Editing a nanobody against a Pseudobutyrivibrio anti-sigma factor antagonist

The target is an anti-sigma factor antagonist from Pseudobutyrivibrio: MTINEKIESDKIVLEVEGKIDSMTTPQLQDAILLSLQKMKNLEVDFAGVSYISSAGLRALLMGVKTAQSKQGSMVLLNVAEPVQEIFKMTGFSDIFVIK

The starting nanobody, numbered sequentially along its chain, is: QVQLVESGGGLVQAGDSLRLSCAASGRTSDDYLDGWFRQALGKEREFVAVIMWLVDRTYYTDSVKGRFTISRDNAKNTVYLQMNSLKPEDTAVYYCARINDLQFLVGRSTDAVDYWGQGTQVTVSS

In silico complex, binder last:
Amino acid sequence: MTINEKIESDKIVLEVEGKIDSMTTPQLQDAILLSLQKMKNLEVDFAGVSYISSAGLRALLMGVKTAQSKQGSMVLLNVAEPVQEIFKMTGFSDIFVIK
Amino acid sequence: QVQLVESGGGLVQAGDSLRLSCAASGRTSDDYLDGWFRQALGKEREFVAVIMWLVDRTYYTDSVKGRFTISRDNAKNTVYLQMNSLKPEDTAVYYCARINDLQFLVGRSTDAVDYWGQGTQVTVSS
């Protein structure tokens, strides 16, 4: 799994490539939390993401809660339909801001 | 490796209740789906119910909604299926299942199941 960070004036964008599973989730979780230490607004670009596990969902949920605690935001970008369907079936589409 | 052991099956009359248990050995998982399938004589194995460990979400096949309840006991690493208002068409071998792939929620295919139990017979007479 590859994560590219782009720092903008008021937000960080994380470009994620690969599967988000139990083996790769610690890398994603660390990147999200470190980004939210730097800025309160985060975008996570899912264009390269084809799969997400329960561990991945937990990491994203922690990210949302962390951003909210700083009165910022976490937005998911370019989420492919198979992953959007997982969010829908698990109830996380009501929690995540998806654009 | 995970091993799944079902218990609680038996012969009952229509309208009765049964509670099935599935004890898991091996790794406990907050990141998996555990569930129940059933196979009636001469039919394919079909989905009955599944529970997510992460968020306490449950899913049921339509024919059992309102009658069956899936639940879990984390301390015992055990999943339960409470079956109320049993009907003769509920007669089947019931299998415990563990599923690692959340894509199961979309397709509900037996091909997505990672581990099966040995099965327990439930027979409901009229």

Every structure and outcome here comes from computer prediction, not from measurement.

What does D31→N in the binder's CDR1 do? Prediction: The variant is a poorer predicted binder, so the starting design remains the parent, the design to beat. D31 lies against target S54 and A55 and forms a salt bridge with target R58. Asparagine is similar in size but uncharged, so losing the carboxylate may be the cost, although the variant cannot be placed reliably on the target.

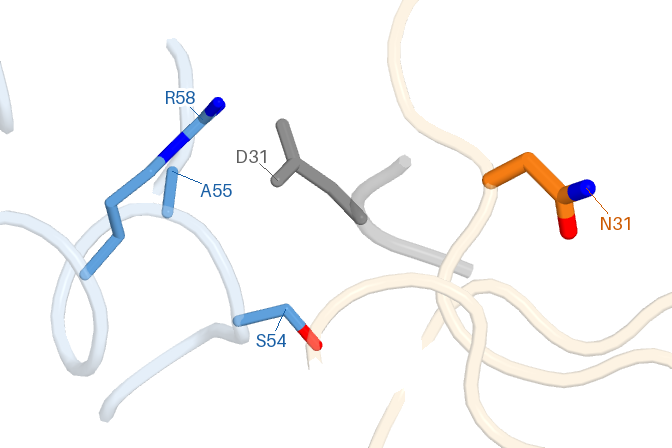
D31→N overlaid on the parent's pose, with the old side chain gray, the new one orange and target S54, A55 and R58 blue. Each close-up shows one of several predicted models, with close polar atoms joined by dashes; the text goes by what most predictions agree on, which may be fewer bonds.

How does D31→S compare with the parent? Prediction: It is expected to be a weaker binder and is dropped. Its position on the target is uncertain. Serine, like asparagine, can form hydrogen bonds, which suggests that polarity alone cannot replace aspartate here.

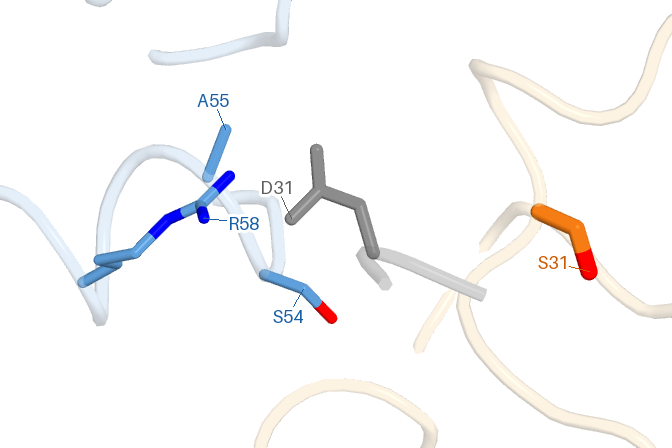
D31→S overlaid on the parent's pose, beside target S54, A55 and R58.

What follows from V55→I + D101→S + Q103→R + V106→R? Prediction: The set is computed to be unfavorable. In the parent, binder V55 meets target F92 and binder Q103 meets target I86, while the other two positions only graze the target. The variant has no dependable placement, and no single edit can be blamed.

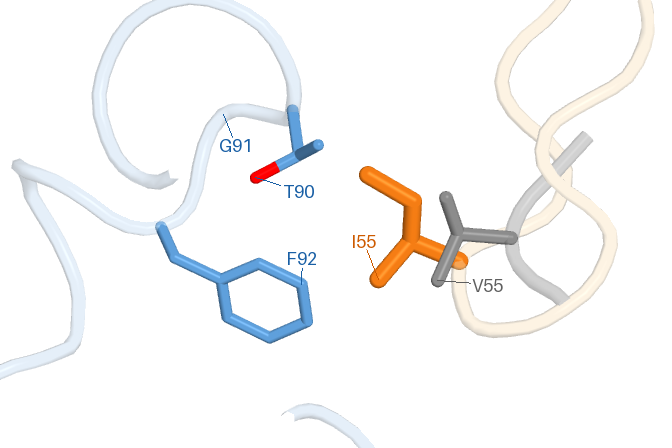
V55→I near target T90, G91 and F92.

What happens with Y59→F in CDR2? Prediction: Predicted affinity is higher, and this variant becomes the parent. Removing the hydroxyl gives up a hydrogen bond to the backbone of target M89, but the ring now rests against both M89 and T90. Elsewhere, binder D31 gains hydrogen bonds to target S53 and the S54 backbone, and binder L54 trades target R58 for A55. The plain ring may let the whole interface settle differently.

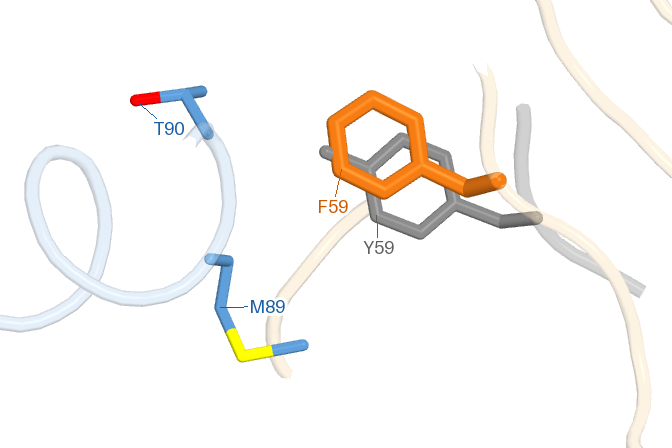
Y59→F beside target M89 and T90.

How does L54→F + R57→E + F59→L + L105→I fare? Prediction: It is a far poorer predicted binder, with no trustworthy bound arrangement. The parent's L54 sits against target S54 and A55, its R57 hydrogen-bonds to the backbone of target T90, and its F59 and L105 lie by target M89 and T90. Added bulk, reversed charge or altered packing could each contribute.

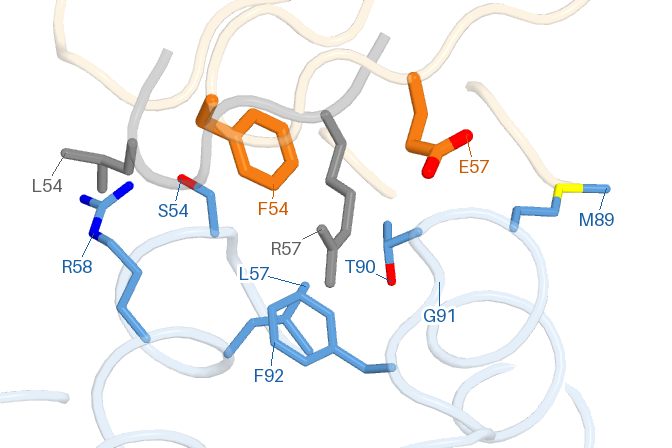
L54→F and R57→E, with target residues including S54, R58, T90 and F92.

What about D31→E + F59→R + L102→Y + L105→Y? Prediction: Together these are predicted to be very harmful. Binder D31 makes a cluster of hydrogen bonds around target S53 to A55, and binder L102 fits against target S53 and I86. Larger side chains may not suit these spots, but the new contacts are unresolved and the edits cannot be separated.

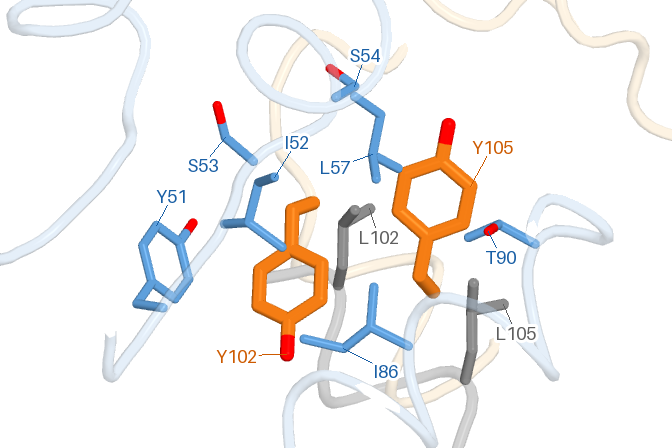
L102→Y and L105→Y, with target residues including Y51, S53, I86 and T90.

What is the effect of D101→L in CDR3? Prediction: Predicted affinity is much lower. Binder D101 only brushes target Y51, and the variant cannot be docked with confidence, so the contacts do not explain a loss this large. The aspartate might help shape the loop.

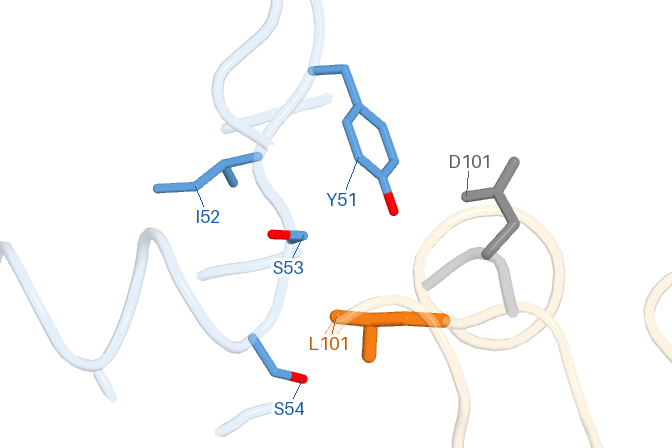
D101→L overlaid on the parent's pose, near target Y51, I52, S53 and S54.

Does F59→M change anything? Prediction: It is predicted to be harmless but no improvement, so F59 stays. Methionine keeps the contact with target M89 and loses the one with T90. A nonpolar side chain beside M89 thus seems sufficient, with or without a ring.

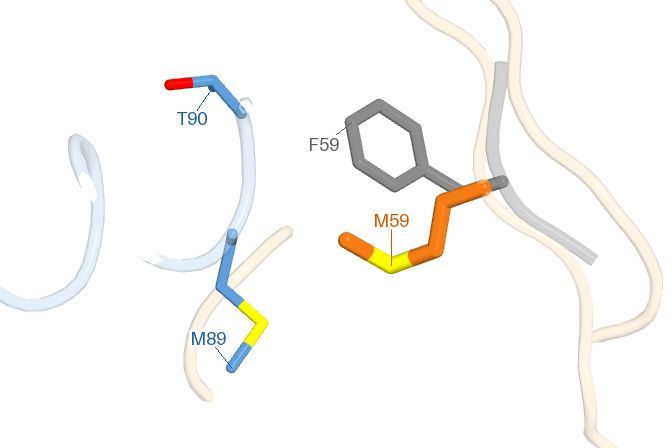
F59→M beside target M89 and T90.

How does V106→Y turn out? Prediction: The edit is computed to be unfavorable. Binder V106 only skims target E85 and M89, whereas tyrosine settles against M89. The contacts do not account for the loss, and they show that an added contact need not be a gain.

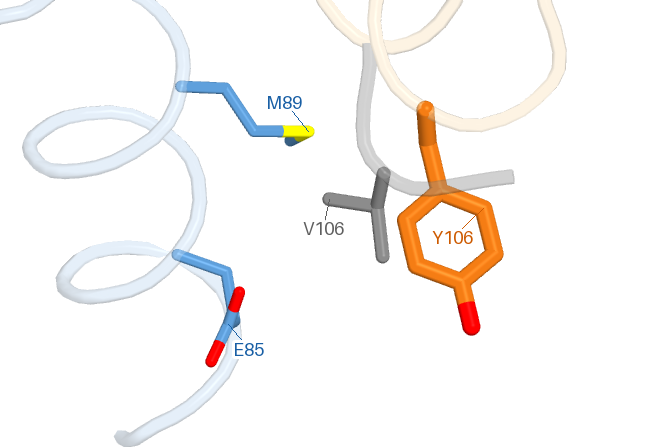
V106→Y beside target E85 and M89.

What comes of D101→T + L102→E + Q103→F + L105→E? Prediction: This is expected to be a much weaker binder, and its placement is unclear. The parent's L102 and L105 lie near the nonpolar target residues I86 and M89, where glutamates would probably be costly to bury. The set also replaces binder D101 and Q103, the latter hydrogen-bonded to the backbone of target P82, so the blame cannot be assigned.

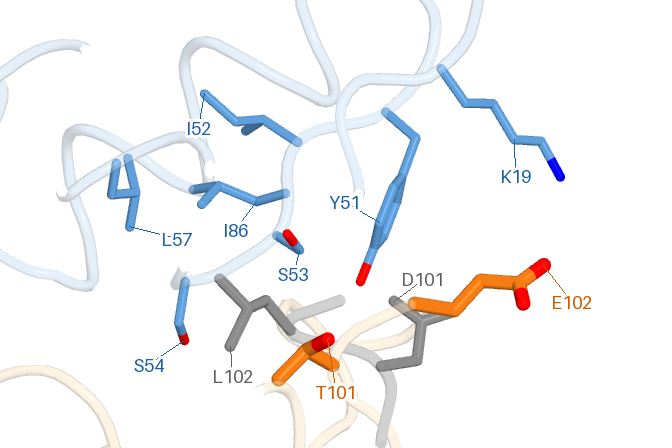
L102→E and D101→T overlaid on the parent's pose, with target residues including Y51, S53, L57 and I86.

What does L54→Q do? Prediction: Predicted affinity is about the same, and the parent keeps leucine. Glutamine preserves the contacts with target S54 and A55 and adds a hydrogen bond to target R58, while binder V55 reaches target L57. The new bond may only repay the cost of taking water away from a polar group.

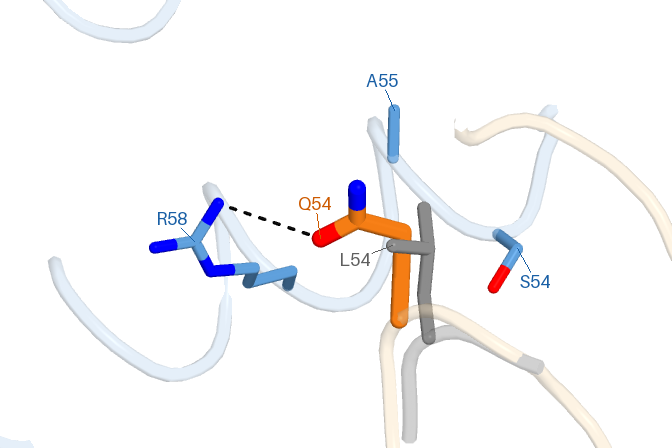
L54→Q beside target S54, A55 and R58.

How does S29→D + M52→I + W53→E + F59→Y compare? Prediction: It is a poorer predicted binder. Binder D29 makes no lasting contact, I52 meets target T90 as methionine does, and binder E53 just reaches target R58. Binder Y59 regains its bond to the target M89 backbone, the nanobody shifts, and its D31 loses the hydrogen bonds gained with F59. That reversal points toward the tyrosine, though the other edits may contribute.

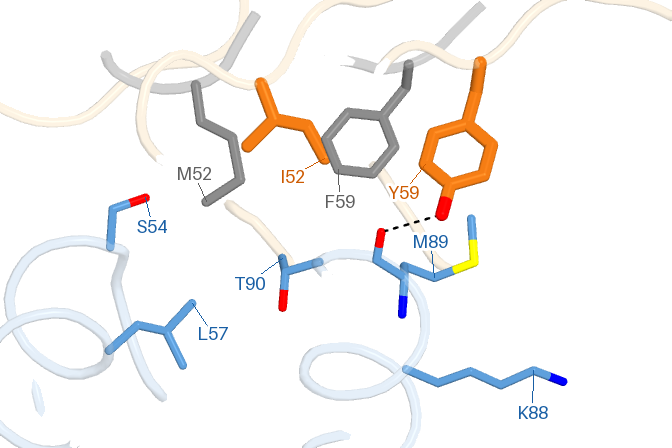
F59→Y and M52→I, with target S54, L57, K88, M89 and T90.

And M52→V alone? Prediction: It is computed to be strongly unfavorable. Binder M52 leans on target T90, and the shorter, branched valine may fail to fill that space. With no reliable model of the variant complex, this remains an inference.

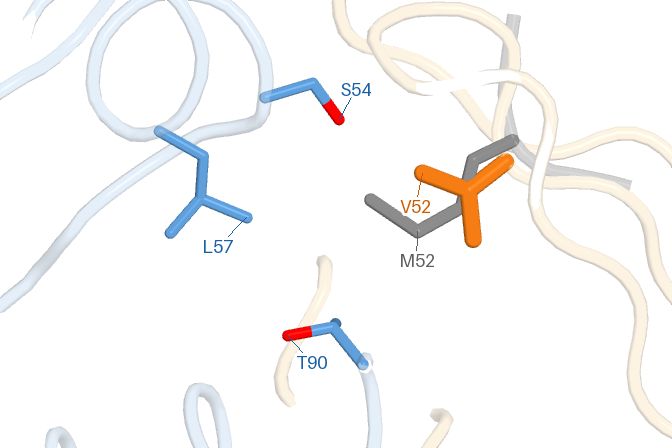
M52→V overlaid on the parent's pose, near target S54, L57 and T90.

What results from S29→D + W53→E + Q103→Y + V106→R? Prediction: This is a far better predicted binder, and all four edits pass into the parent. Like the glutamine, binder Y103 contacts target I86 and hydrogen-bonds to the P82 backbone, but it also lies against target Y51 and P82. Binder R106 turns a glancing contact with target E85 into a salt bridge, and binder V55 gains target L57. Binder D29 only grazes target S22, and binder E53 has no persistent partner. The CDR3 pair is the likeliest source of the gain, although this variant does not isolate it.

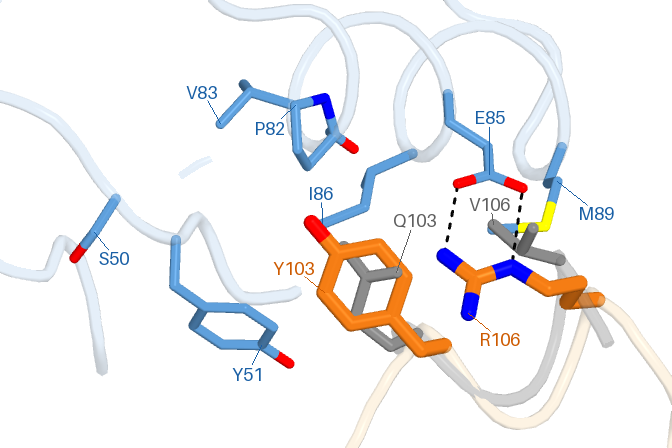
Q103→Y and V106→R, with target residues including Y51, P82, E85 and I86.

What does Y32→H in CDR1 do? Prediction: It is predicted to be helpful and is carried forward. Neither side chain holds a contact with the target, although neighboring binder D31 gains packing against target A55. The effect may be indirect, perhaps through the shape of the loop.

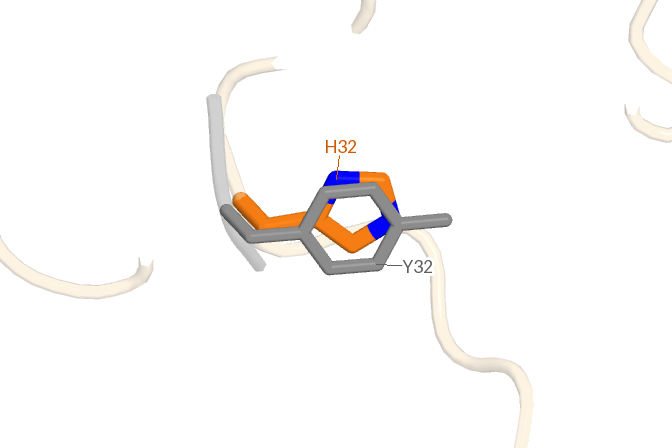
Y32→H, with no target residue near enough to be drawn.

How does L54→I + F59→Y + Y103→M + R106→V fare? Prediction: Predicted affinity is far lower, and the binding geometry is uncertain. The set removes the ring that spans target Y51, P82 and I86 and the charge that pairs with target E85. It also restores the hydroxyl at binder position 59 and reshapes position 54, so several losses may add up.

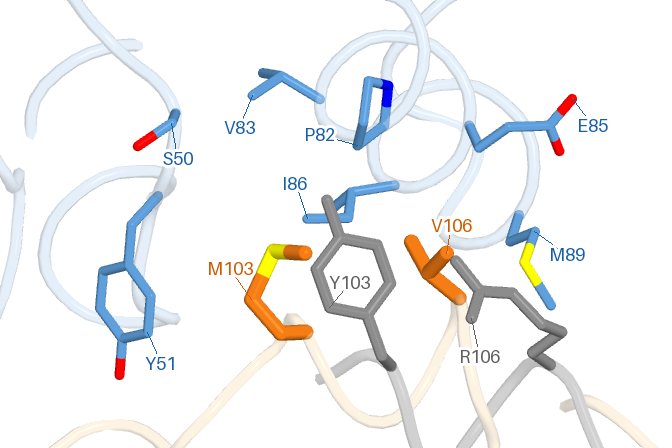
Y103→M and R106→V, with target residues including Y51, P82, E85 and I86.

What about Y103→L by itself? Prediction: The variant is expected to be a weaker binder, so tyrosine stays. Leucine still meets target I86 but loses Y51 and P82, including the backbone hydrogen bond. This supports a role for tyrosine's broad ring and polar tip beyond simple hydrophobicity.

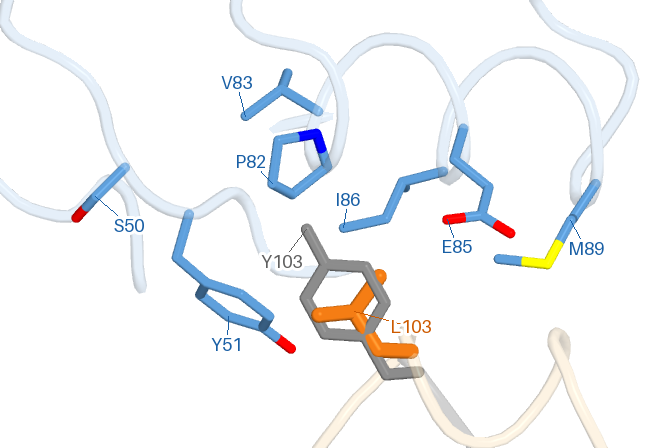
Y103→L, with target residues including Y51, P82 and I86.

What does L54→Q do in the present parent? Prediction: Here it is computed to be unfavorable and is not kept. Glutamine again contacts target S54 and A55 and hydrogen-bonds to R58, but binder D31 loses the packing against target A55 that came with H32. That loss may outweigh new contacts by binder F59 and L102, which would explain why a previously neutral edit now carries a cost.

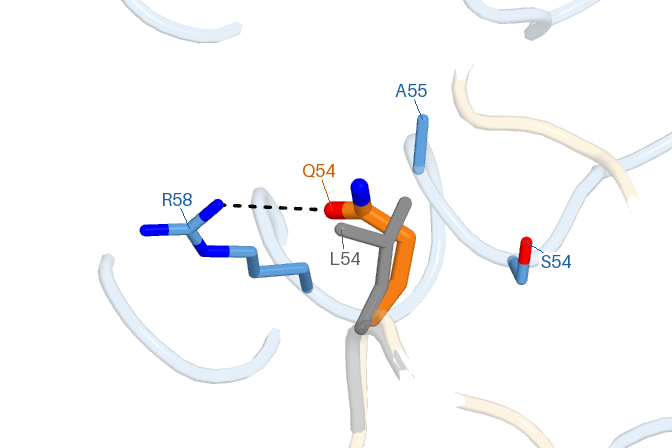
L54→Q in the H32 parent, beside target S54, A55 and R58.

The best design overall, a far better predicted binder than the start and with a confidently modelled interface, carries S29→D + Y32→H + W53→E + Y59→F + Q103→Y + V106→R: QVQLVESGGGLVQAGDSLRLSCAASGRTDDDHLDGWFRQALGKEREFVAVIMELVDRTFYTDSVKGRFTISRDNAKNTVYLQMNSLKPEDTAVYYCARINDLYFLRGRSTDAVDYWGQGTQVTVSS

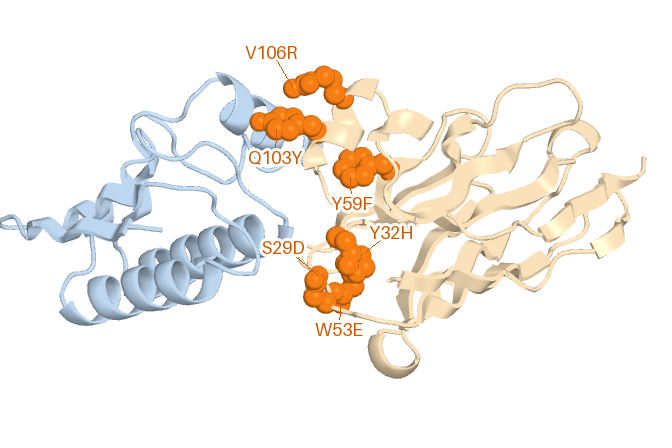
The final complex, with the target pale blue, the binder pale orange and side chains that differ from the start as orange spheres.

In CDR1, the predictions favor aspartate at binder position 31, hydrogen-bonded to target S53 and the backbones of S22, S54 and A55, with histidine next door at binder position 32. In CDR2, they favor methionine at 52 against target T90, leucine at 54 against target S54 and A55, and phenylalanine or methionine at 59 near target M89. Binder V55 and R57 cover target F92, though neither is tested alone.

In CDR3, they favor tyrosine at 103 across target Y51, P82 and I86, accompanied by arginine at 106 facing target E85. Binder leucines 102 and 105 meet target S53 and M89, and are varied only in combinations. The predictions argue against asparagine or serine at binder position 31, valine at 52, tyrosine at 59 or 106, leucine at 101 or 103, and glutamine at 54 once the other edits are in place.